How does a binder grip a surface where oily and aromatic side chains lie among lysines, an arginine and a glutamate? It has to cover the nonpolar parts without stranding the charges away from water. That is the problem posed by this site of strands, loops and helix on a leucine-rich repeat domain-containing protein from Lachnospiraceae.

The target, which may be one domain of the protein: MSDQLNEIGDRAFFGCGSLDLLIIPDSVTKIGQDAFTGTNKQFIIQCSFGSYAEEYARKNKIKYQLV

The starting binder, a nanobody: QVQLQESGGGLVQAGGSLRLSCATSTHNFRITIQAWFRQAPGKEREFVAVLYLSDGSTDYANSVKNRFTISRDNAKNTVYLQMNSLKPEDTAVYYCAASEIYSEDTSVSEFANWGQGTQVTVSS

The predicted pose of the binder on its target:
């Protein structure tokens, strides 16, 4: 498996209600449909300032922290 | 932790203006949200205004929309609340708040960092 994650697929974390936190690296530039649909209300993405993941989280109303 | 200090409160006549300031002790790149809340005697602390540091967007409580403006001076690590056309019902202790977790939920519970408050009194 590559050490470099470039995308998160459609429904990759669909319905993951026990997922509290995910670090999404800067190498990720695409996140698929419904990737985080059904995660719990307190789920947090950790990401870098200015990253695709930050913009994605903001647009999709997912909580995020800058790391 | 982040230390927040409000200033600029005071007594003002209805129709008047005040500008509140909220200084942070140090620059903190992890802060994603800065906000103002207020608490009138006998009332719960209520949302007033929020500034999202990622894109500079703002939002306001309906009761203050078009009268209050939140802004930030990045060089001074200071957030402002410009309050115009003040009314007696704006009388409250005003609190500055900050969060390191981005959320569009403006509930009090979403903010971990608070100043000690500054009194604003609007006389009729």
């Amino acid at each position: 498996m590559s050490d470099q994650l470039n995308e998160i697929g459609d429904r990759a974390f669909f319905g993951c209600g026990s997922l509290d936190l995910l670090i999404i690296p800067d190498s990720v530039t695409k996140i698929g449909q419904d990737a985080f649909t059904g995660t719990n209300k307190q789920f947090i993405i950790q990401c870098s300032f200015g990253s695709y993941a930050e913009e994605y989280a903001r647009k999709n109303k997912i909580k995020y922290q800058l790391v | 932790q982040v230390q927040l200090q409000e200033s600029g409160g005071g007594l003002v006549q209805a129709g008047g203006s005040l500008r509140l300031s909220c200084a942070t002790s140090t620059h903190n790149f992890r802060i994603t949200i800065q906000a103002w809340f207020r608490q009138a005697p006998g009332k719960e602390r209520e949302f007033v205004a929020v500034l999202y540091l990622s894109d500079g967007s703002t939002d306001y409580a309906n009761s203050v929309k078009n009268r209050f403006t939140i802004s930030r001076d990045n060089a001074k690590n200071t957030v402002y609340l410009q309050m115009n056309s003040l009314k007696p019902e704006d009388t409250a202790v005003y609190y500055c708040a900050a969060s390191e977790i981005y959320s569009e939920d403006t509930s009090v519970s979403e903010f971990a960092n608070w100043g000690q408050g500054t009194q604003v009194t609007v006389s009729s």

All structures and effects on binding here are computed, not measured, and reflect how a predictive model judges the interface. Numbering runs sequentially along each chain rather than by an antibody scheme. Substitutions are always in the binder, and each design is built on and compared with the current lead, initially the starting nanobody.

Q: What happens with threonine in place of Ser54, methionine in place of Tyr102, aspartate in place of Ser103 and tryptophan in place of Glu110?

A: Ser54, in CDR2, touches the target's Arg58. In CDR3, Tyr102 lies against target Arg58 and Tyr64, Ser103 touches target Lys63, and Glu110 forms a salt bridge with that lysine. The design is predicted to bind much more weakly, and no reliable placement on the target emerges. Losing an aromatic ring and a charge pair could both matter, but the substitutions cannot be judged separately.

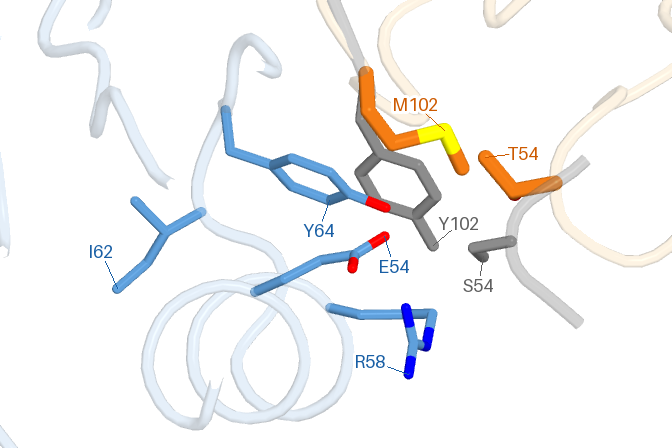
Methionine at 102 and threonine at 54 near target Glu54, Arg58, Ile62 and Tyr64, with old side chains gray, new ones orange and target residues blue. Each close-up shows one of several predicted models, with close polar atoms joined by dashes; the text counts only contacts that most of the models share.

Q: What about valine in place of Ile101?

A: This CDR3 isoleucine rests against the target's Ile44, Lys63 and Gln65. Predicted binding is essentially unchanged, so the starting nanobody stays the lead. Valine keeps the same partners, and binder Phe29 picks up a contact with target Leu66. A shorter branched side chain apparently covers this patch adequately.

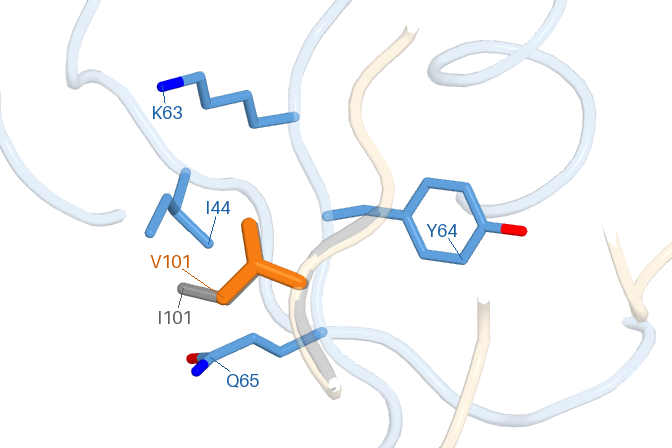
Valine at 101 with target Ile44, Lys63, Tyr64 and Gln65.

Q: How does valine in place of Tyr102 fare?

A: Besides touching target Arg58 and Tyr64, the tyrosine makes a backbone-to-backbone hydrogen bond with Tyr64. With valine, the nanobody is predicted to bind far more weakly, and its position becomes uncertain. A small side chain probably cannot replace the broad face that a ring offers an arginine and another aromatic.

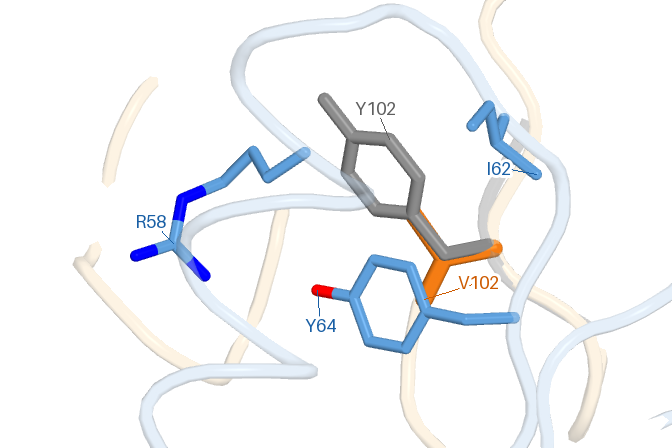
Valine at 102 with target Arg58, Ile62 and Tyr64.

Q: And phenylalanine in place of Tyr102?

A: This removes only the hydroxyl from the ring lying against target Arg58 and Tyr64. The design is predicted to bind more weakly. Both contacts and the backbone hydrogen bond survive, so they do not explain the loss. The hydroxyl's extra reach or polarity may be useful beside the arginine.

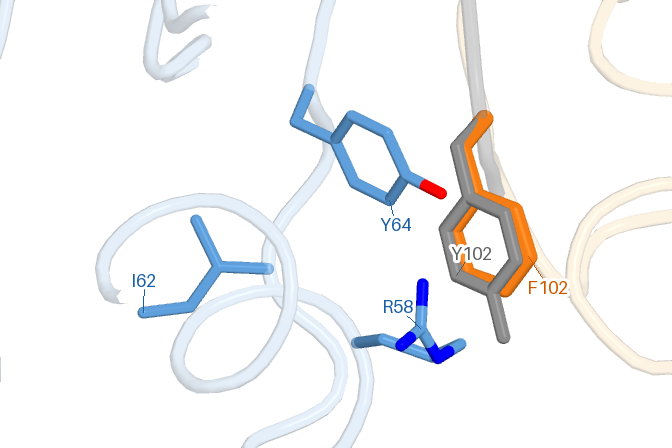
Phenylalanine at 102 with target Arg58, Ile62 and Tyr64.

Q: What does leucine in place of Thr32 do?

A: The threonine, in CDR1, touches the target's Leu66. This design is predicted to bind more tightly and becomes the current lead. Leucine keeps that contact and also reaches target Tyr64, likely burying more nonpolar surface than the short, partly polar threonine can.

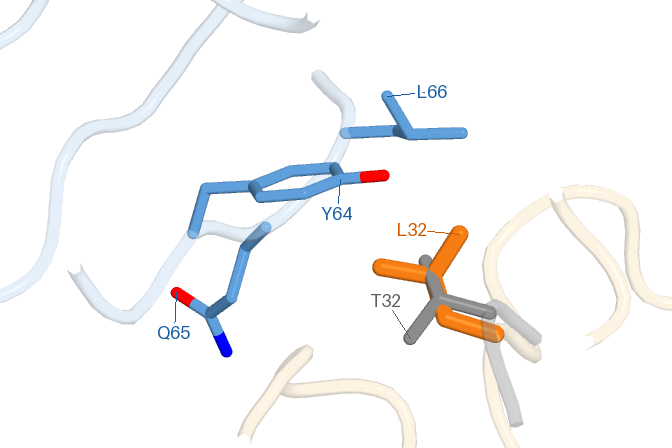
Leucine at 32 with target Tyr64, Gln65 and Leu66.

Q: What comes of methionine in place of Leu32, phenylalanine in place of Ser54, valine in place of Glu100 and proline in place of Glu104?

A: Leu32 spans target Tyr64 and Leu66, while Ser54 now only grazes target Arg58 and Tyr64. In CDR3, Glu100 skims target Tyr64 and Gln65, and Glu104 forms a salt bridge with target Lys61. The combination is predicted to bind more weakly.

Met32 keeps leucine's partners, Phe54 meets the target's Arg58, Val100 stays peripheral, and binder Phe29 gains target Gln65. Pro104 touches the lysine but cannot pair with its charge. This design alone cannot show which change is costly.

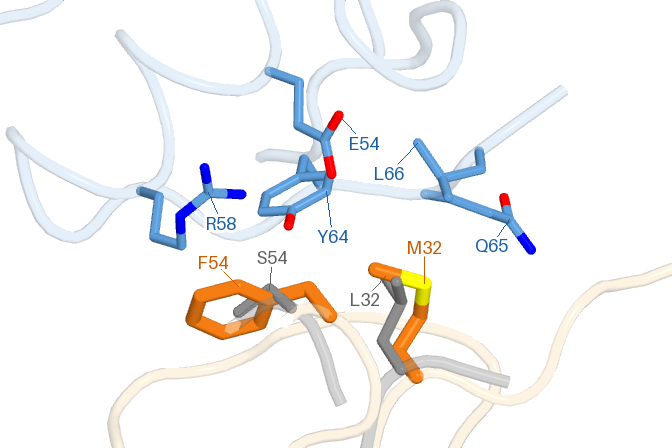
Methionine at 32 and phenylalanine at 54 with target Glu54, Arg58, Tyr64, Gln65 and Leu66.

Q: How does the interface respond to tyrosine in place of Leu32?

A: The leucine sits against the target's Tyr64 and Leu66. Much weaker binding is predicted, with no trustworthy arrangement of the complex. A rigid ring with a polar tip may be too bulky for the space that leucine fills.

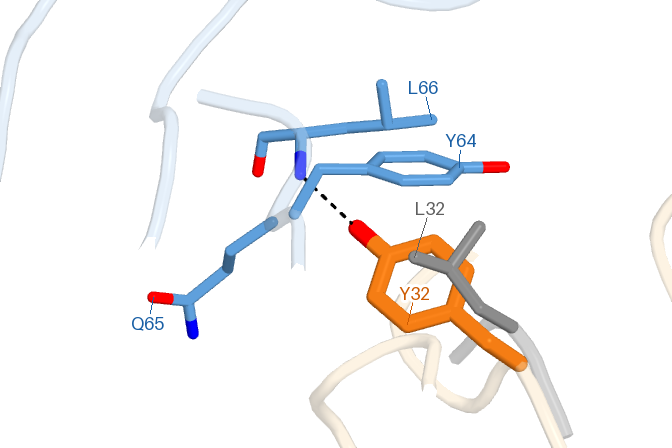
Tyrosine at 32 with target Tyr64, Gln65 and Leu66.

Q: What is the effect of serine in place of Glu104?

A: The glutamate both touches target Lys61 and pairs with its charge. The prediction hardly moves, and the lead keeps Glu104. Serine stays in contact with the lysine without a salt bridge, suggesting that the pair adds little, as is common when water competes for both charges.

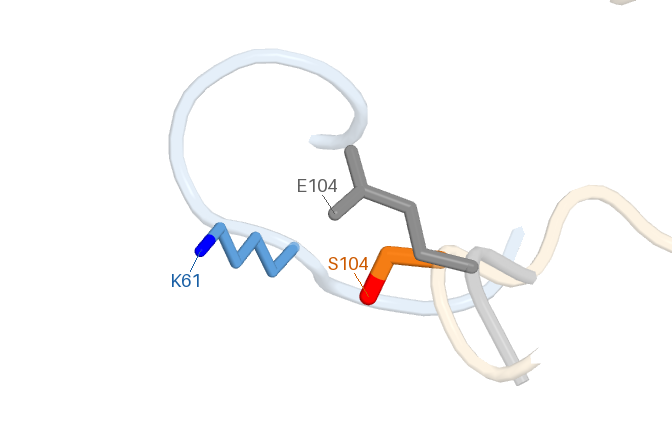
Serine at 104 with target Lys61.

Q: With Leu32 now present, what does valine in place of Tyr102 do?

A: The tyrosine still contacts target Arg58 and Tyr64 and bonds to the latter's backbone. The design is predicted to bind much more weakly than the lead. This time the modelled complex holds together, and valine retains both the backbone bond and the Tyr64 contact. It loses Arg58, which suggests that reaching this arginine is an important part of the ring's job.

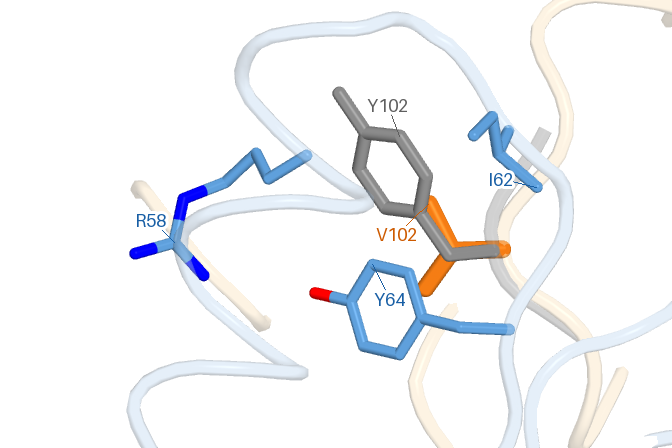
Valine at 102 in the Leu32 design, with target Arg58, Ile62 and Tyr64.

Q: What about glutamine in place of Glu100?

A: The glutamate only brushes the target's Tyr64 and Gln65. Binding is predicted to stay about the same, and the lead stands. Glutamine is equally marginal, so the negative charge seems to contribute little.

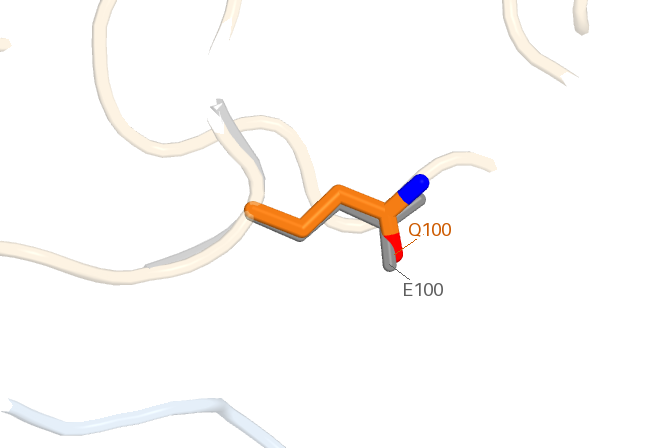
Glutamine at 100, with no target residue near enough to appear.

Q: What follows from histidine in place of Phe29, arginine in place of Ile101, isoleucine in place of Ser103 and aspartate in place of Glu104?

A: Phe29, in CDR1, lightly touches target Leu66. Ile101 covers target Ile44, Lys63 and Gln65, Ser103 meets target Lys63, and Glu104 pairs with target Lys61. This set is predicted to bind far more weakly and yields no dependable binding geometry. Putting arginine on a partly oily patch beside a lysine is a plausible cause, though nothing isolates it.

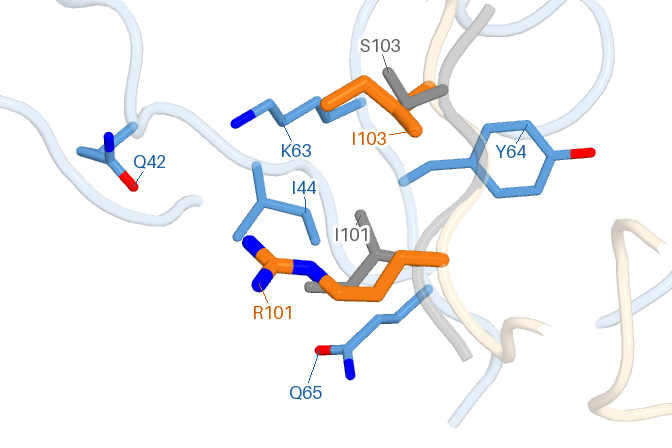
Arginine at 101 and isoleucine at 103 with target Gln42, Ile44, Lys63, Tyr64 and Gln65.

Q: How does phenylalanine in place of Glu100 compare?

A: The glutamate sits at the fringe of target Tyr64 and Gln65. No real difference in binding is predicted, and the substitution is not kept. Even a large ring makes only glancing contact, probably because this position offers it little target surface to cover.

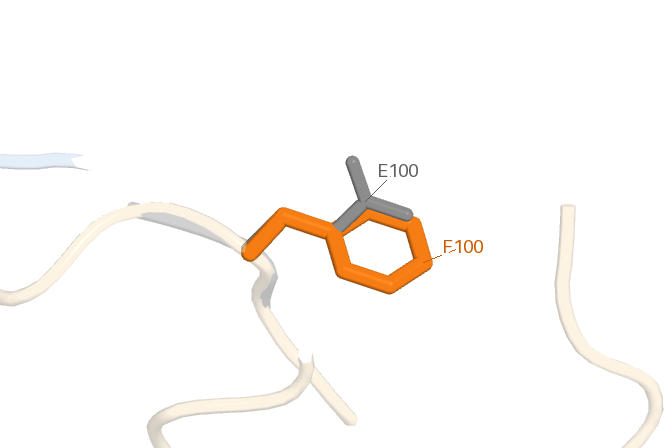
Phenylalanine at 100, with no target residue within drawing range.

Q: What does methionine in place of Leu32 do by itself?

A: Leucine bridges the target's Tyr64 and Leu66. The methionine version is predicted to bind more weakly. Its partners are the same, so any explanation is tentative, but a flexible, unbranched chain may fit less snugly. This substitution could account for at least part of the loss in the earlier combination containing it.

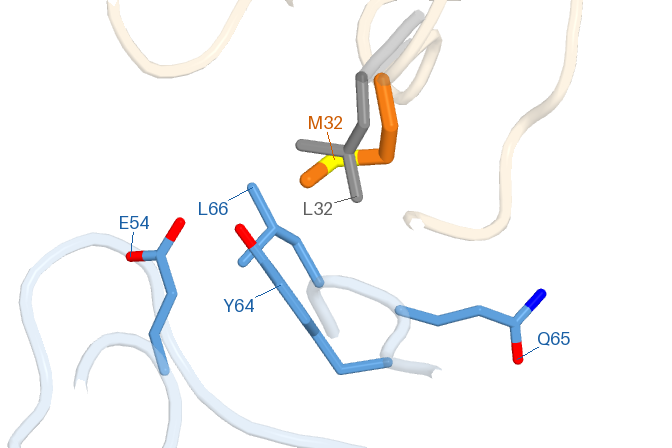
Methionine at 32 with target Glu54, Tyr64, Gln65 and Leu66.

Q: What happens with leucine in place of Arg30?

A: This CDR1 arginine leans on the target's Leu66. Predicted binding remains level, and Arg30 stays in the lead. Leucine makes the same contact, so the nonpolar stem of arginine may already supply what is needed.

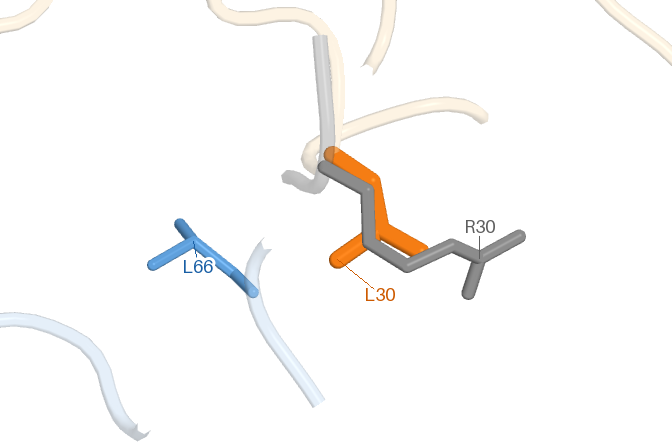
Leucine at 30 with target Leu66.

Q: And leucine in place of Ser54?

A: The serine has only faint contact with target Arg58 and Tyr64. Here the nanobody is predicted to bind more weakly. Leucine reaches target Phe49, but that new contact brings no net benefit. A purely oily group may be poorly suited to a spot flanked by the target's charged Glu54 and Arg58.

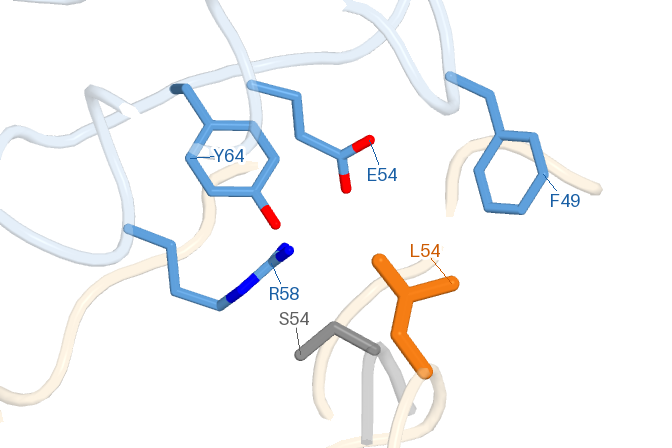
Leucine at 54 with target Phe49, Glu54, Arg58 and Tyr64.

Q: What about tryptophan in place of Tyr102?

A: The tyrosine lies against target Arg58 and Tyr64, with its backbone bonded to Tyr64. Tryptophan is predicted to make the nanobody bind more tightly, and this design, with Leu32 and Trp102, becomes the current lead. The indole keeps those interactions and extends to target Lys61 and Ile62. Its broader face probably buries more surface and suits the neighboring positive charges, while its ring NH retains some polarity.

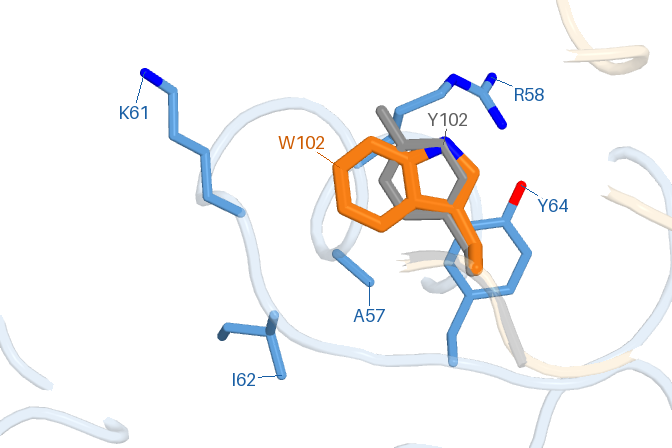
Tryptophan at 102 with target Ala57, Arg58, Lys61, Ile62 and Tyr64.

Q: What results from leucine in place of Arg30, valine in place of Leu32, tyrosine in place of Trp102 and methionine in place of Ser103?

A: In this lead, Arg30 hydrogen-bonds to the backbone of target Leu66, and Leu32 touches target Tyr64 and Leu66. Trp102 spreads over target Arg58, Lys61, Ile62 and Tyr64, and Ser103 meets target Lys63. The design is predicted to bind much more weakly.

Leu30 touches Leu66 without the hydrogen bond, Val32 loses Tyr64, and Tyr102 gives up Lys61 and Ile62. Met103 keeps Lys63, and binder Ser54 gains a hydrogen bond to target Arg58. Shrinking the side chains at 32 and 102 likely undoes the earlier gains, though each substitution's share is unknown.

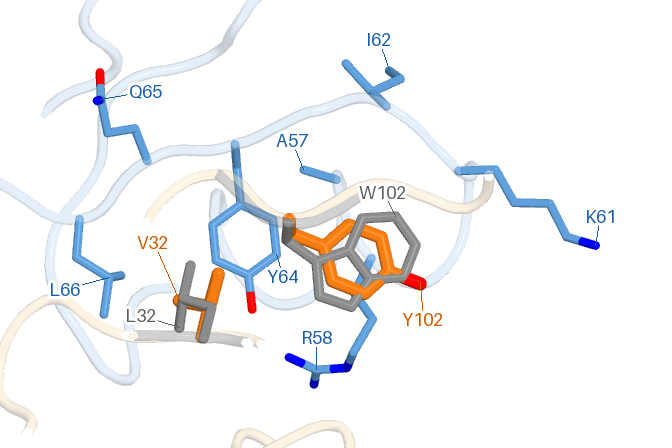
Tyrosine at 102 and valine at 32 with target Ala57, Arg58, Lys61, Ile62, Tyr64, Gln65 and Leu66.

Q: What does leucine in place of Glu100 do?

A: The glutamate still makes only slight contact with target Tyr64 and Gln65. The design is predicted to bind about as well as the lead, which is retained. Leucine is just as peripheral, although binder Arg30 now also rests against target Leu66. Position 100 seems indifferent to charged, polar or nonpolar chemistry.

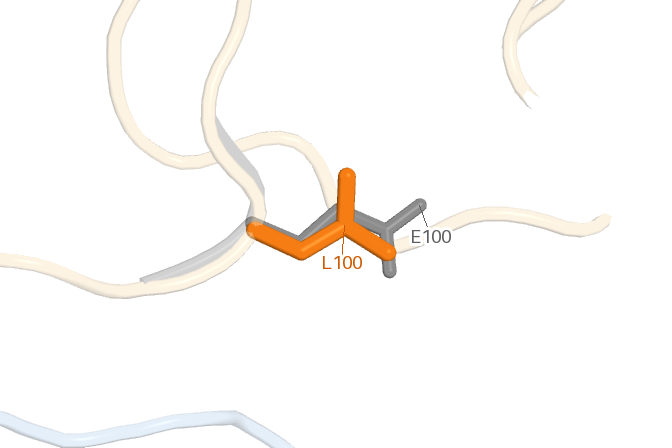
Leucine at 100, with no target residue close enough to show.

Q: What happens with arginine in place of Ser54, leucine in place of Glu100, valine in place of Ile101 and threonine in place of Glu104?

A: Ser54 touches target Arg58, Glu100 skims target Tyr64 and Gln65, Ile101 covers target Ile44, Lys63 and Gln65, and Glu104 pairs with target Lys61. Together, the substitutions are predicted to bind the nanobody more tightly to its target, and all are carried forward.

Binder Arg54 lies against target Phe49 and Glu54 and forms a salt bridge with that glutamate, although it also comes near the like charge of target Arg58. Leu100 and Val101 keep their predecessors' contacts, and Thr104 touches Lys61 without the salt bridge. Leu100, Val101 and a serine at 104 each make little difference alone, so Arg54 is the likeliest contributor, but no design tests it separately.

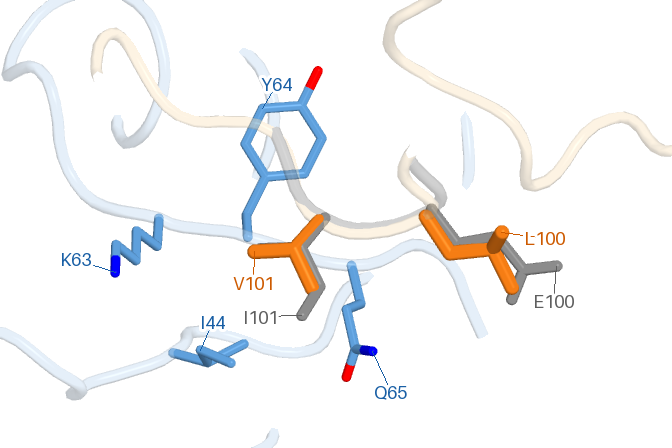
Valine at 101 and leucine at 100 with target Ile44, Lys63, Tyr64 and Gln65.

That design is the best overall, combining Leu32, Arg54, Leu100, Val101, Trp102 and Thr104. It has a confidently modelled interface and is predicted to bind much more tightly than the starting nanobody.

Its sequence: QVQLQESGGGLVQAGGSLRLSCATSTHNFRILIQAWFRQAPGKEREFVAVLYLRDGSTDYANSVKNRFTISRDNAKNTVYLQMNSLKPEDTAVYYCAASLVWSTDTSVSEFANWGQGTQVTVSS

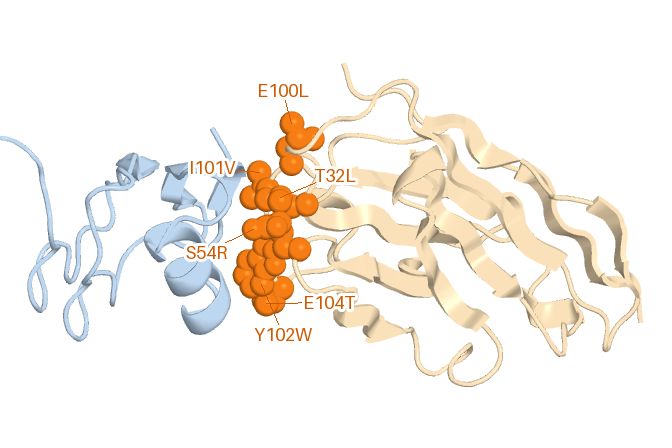
The whole final complex, with the target pale blue, the binder pale orange and side chains that differ from the start as orange spheres.

For this target, the predictions favor an interface carried by binder positions 102 and 32, which both meet target Tyr64. Position 102 wants a large aromatic, best of all tryptophan, that reaches target Arg58, Lys61 and Ile62 while its backbone bonds to Tyr64. Position 32 wants leucine's medium-sized, branched shape across target Tyr64 and Leu66. Valine or isoleucine serves at 101, and arginine at 54, paired with target Glu54, is favored with less certainty.

Positions 100 and 104 appear tolerant, and leucine can stand in at 30, at least alongside Tyr102. Phe29, Ser103 and Glu110, which pairs with target Lys63, remain in the interface but are never changed alone. The predictions argue against valine or phenylalanine at 102, tyrosine or methionine at 32, and leucine at 54.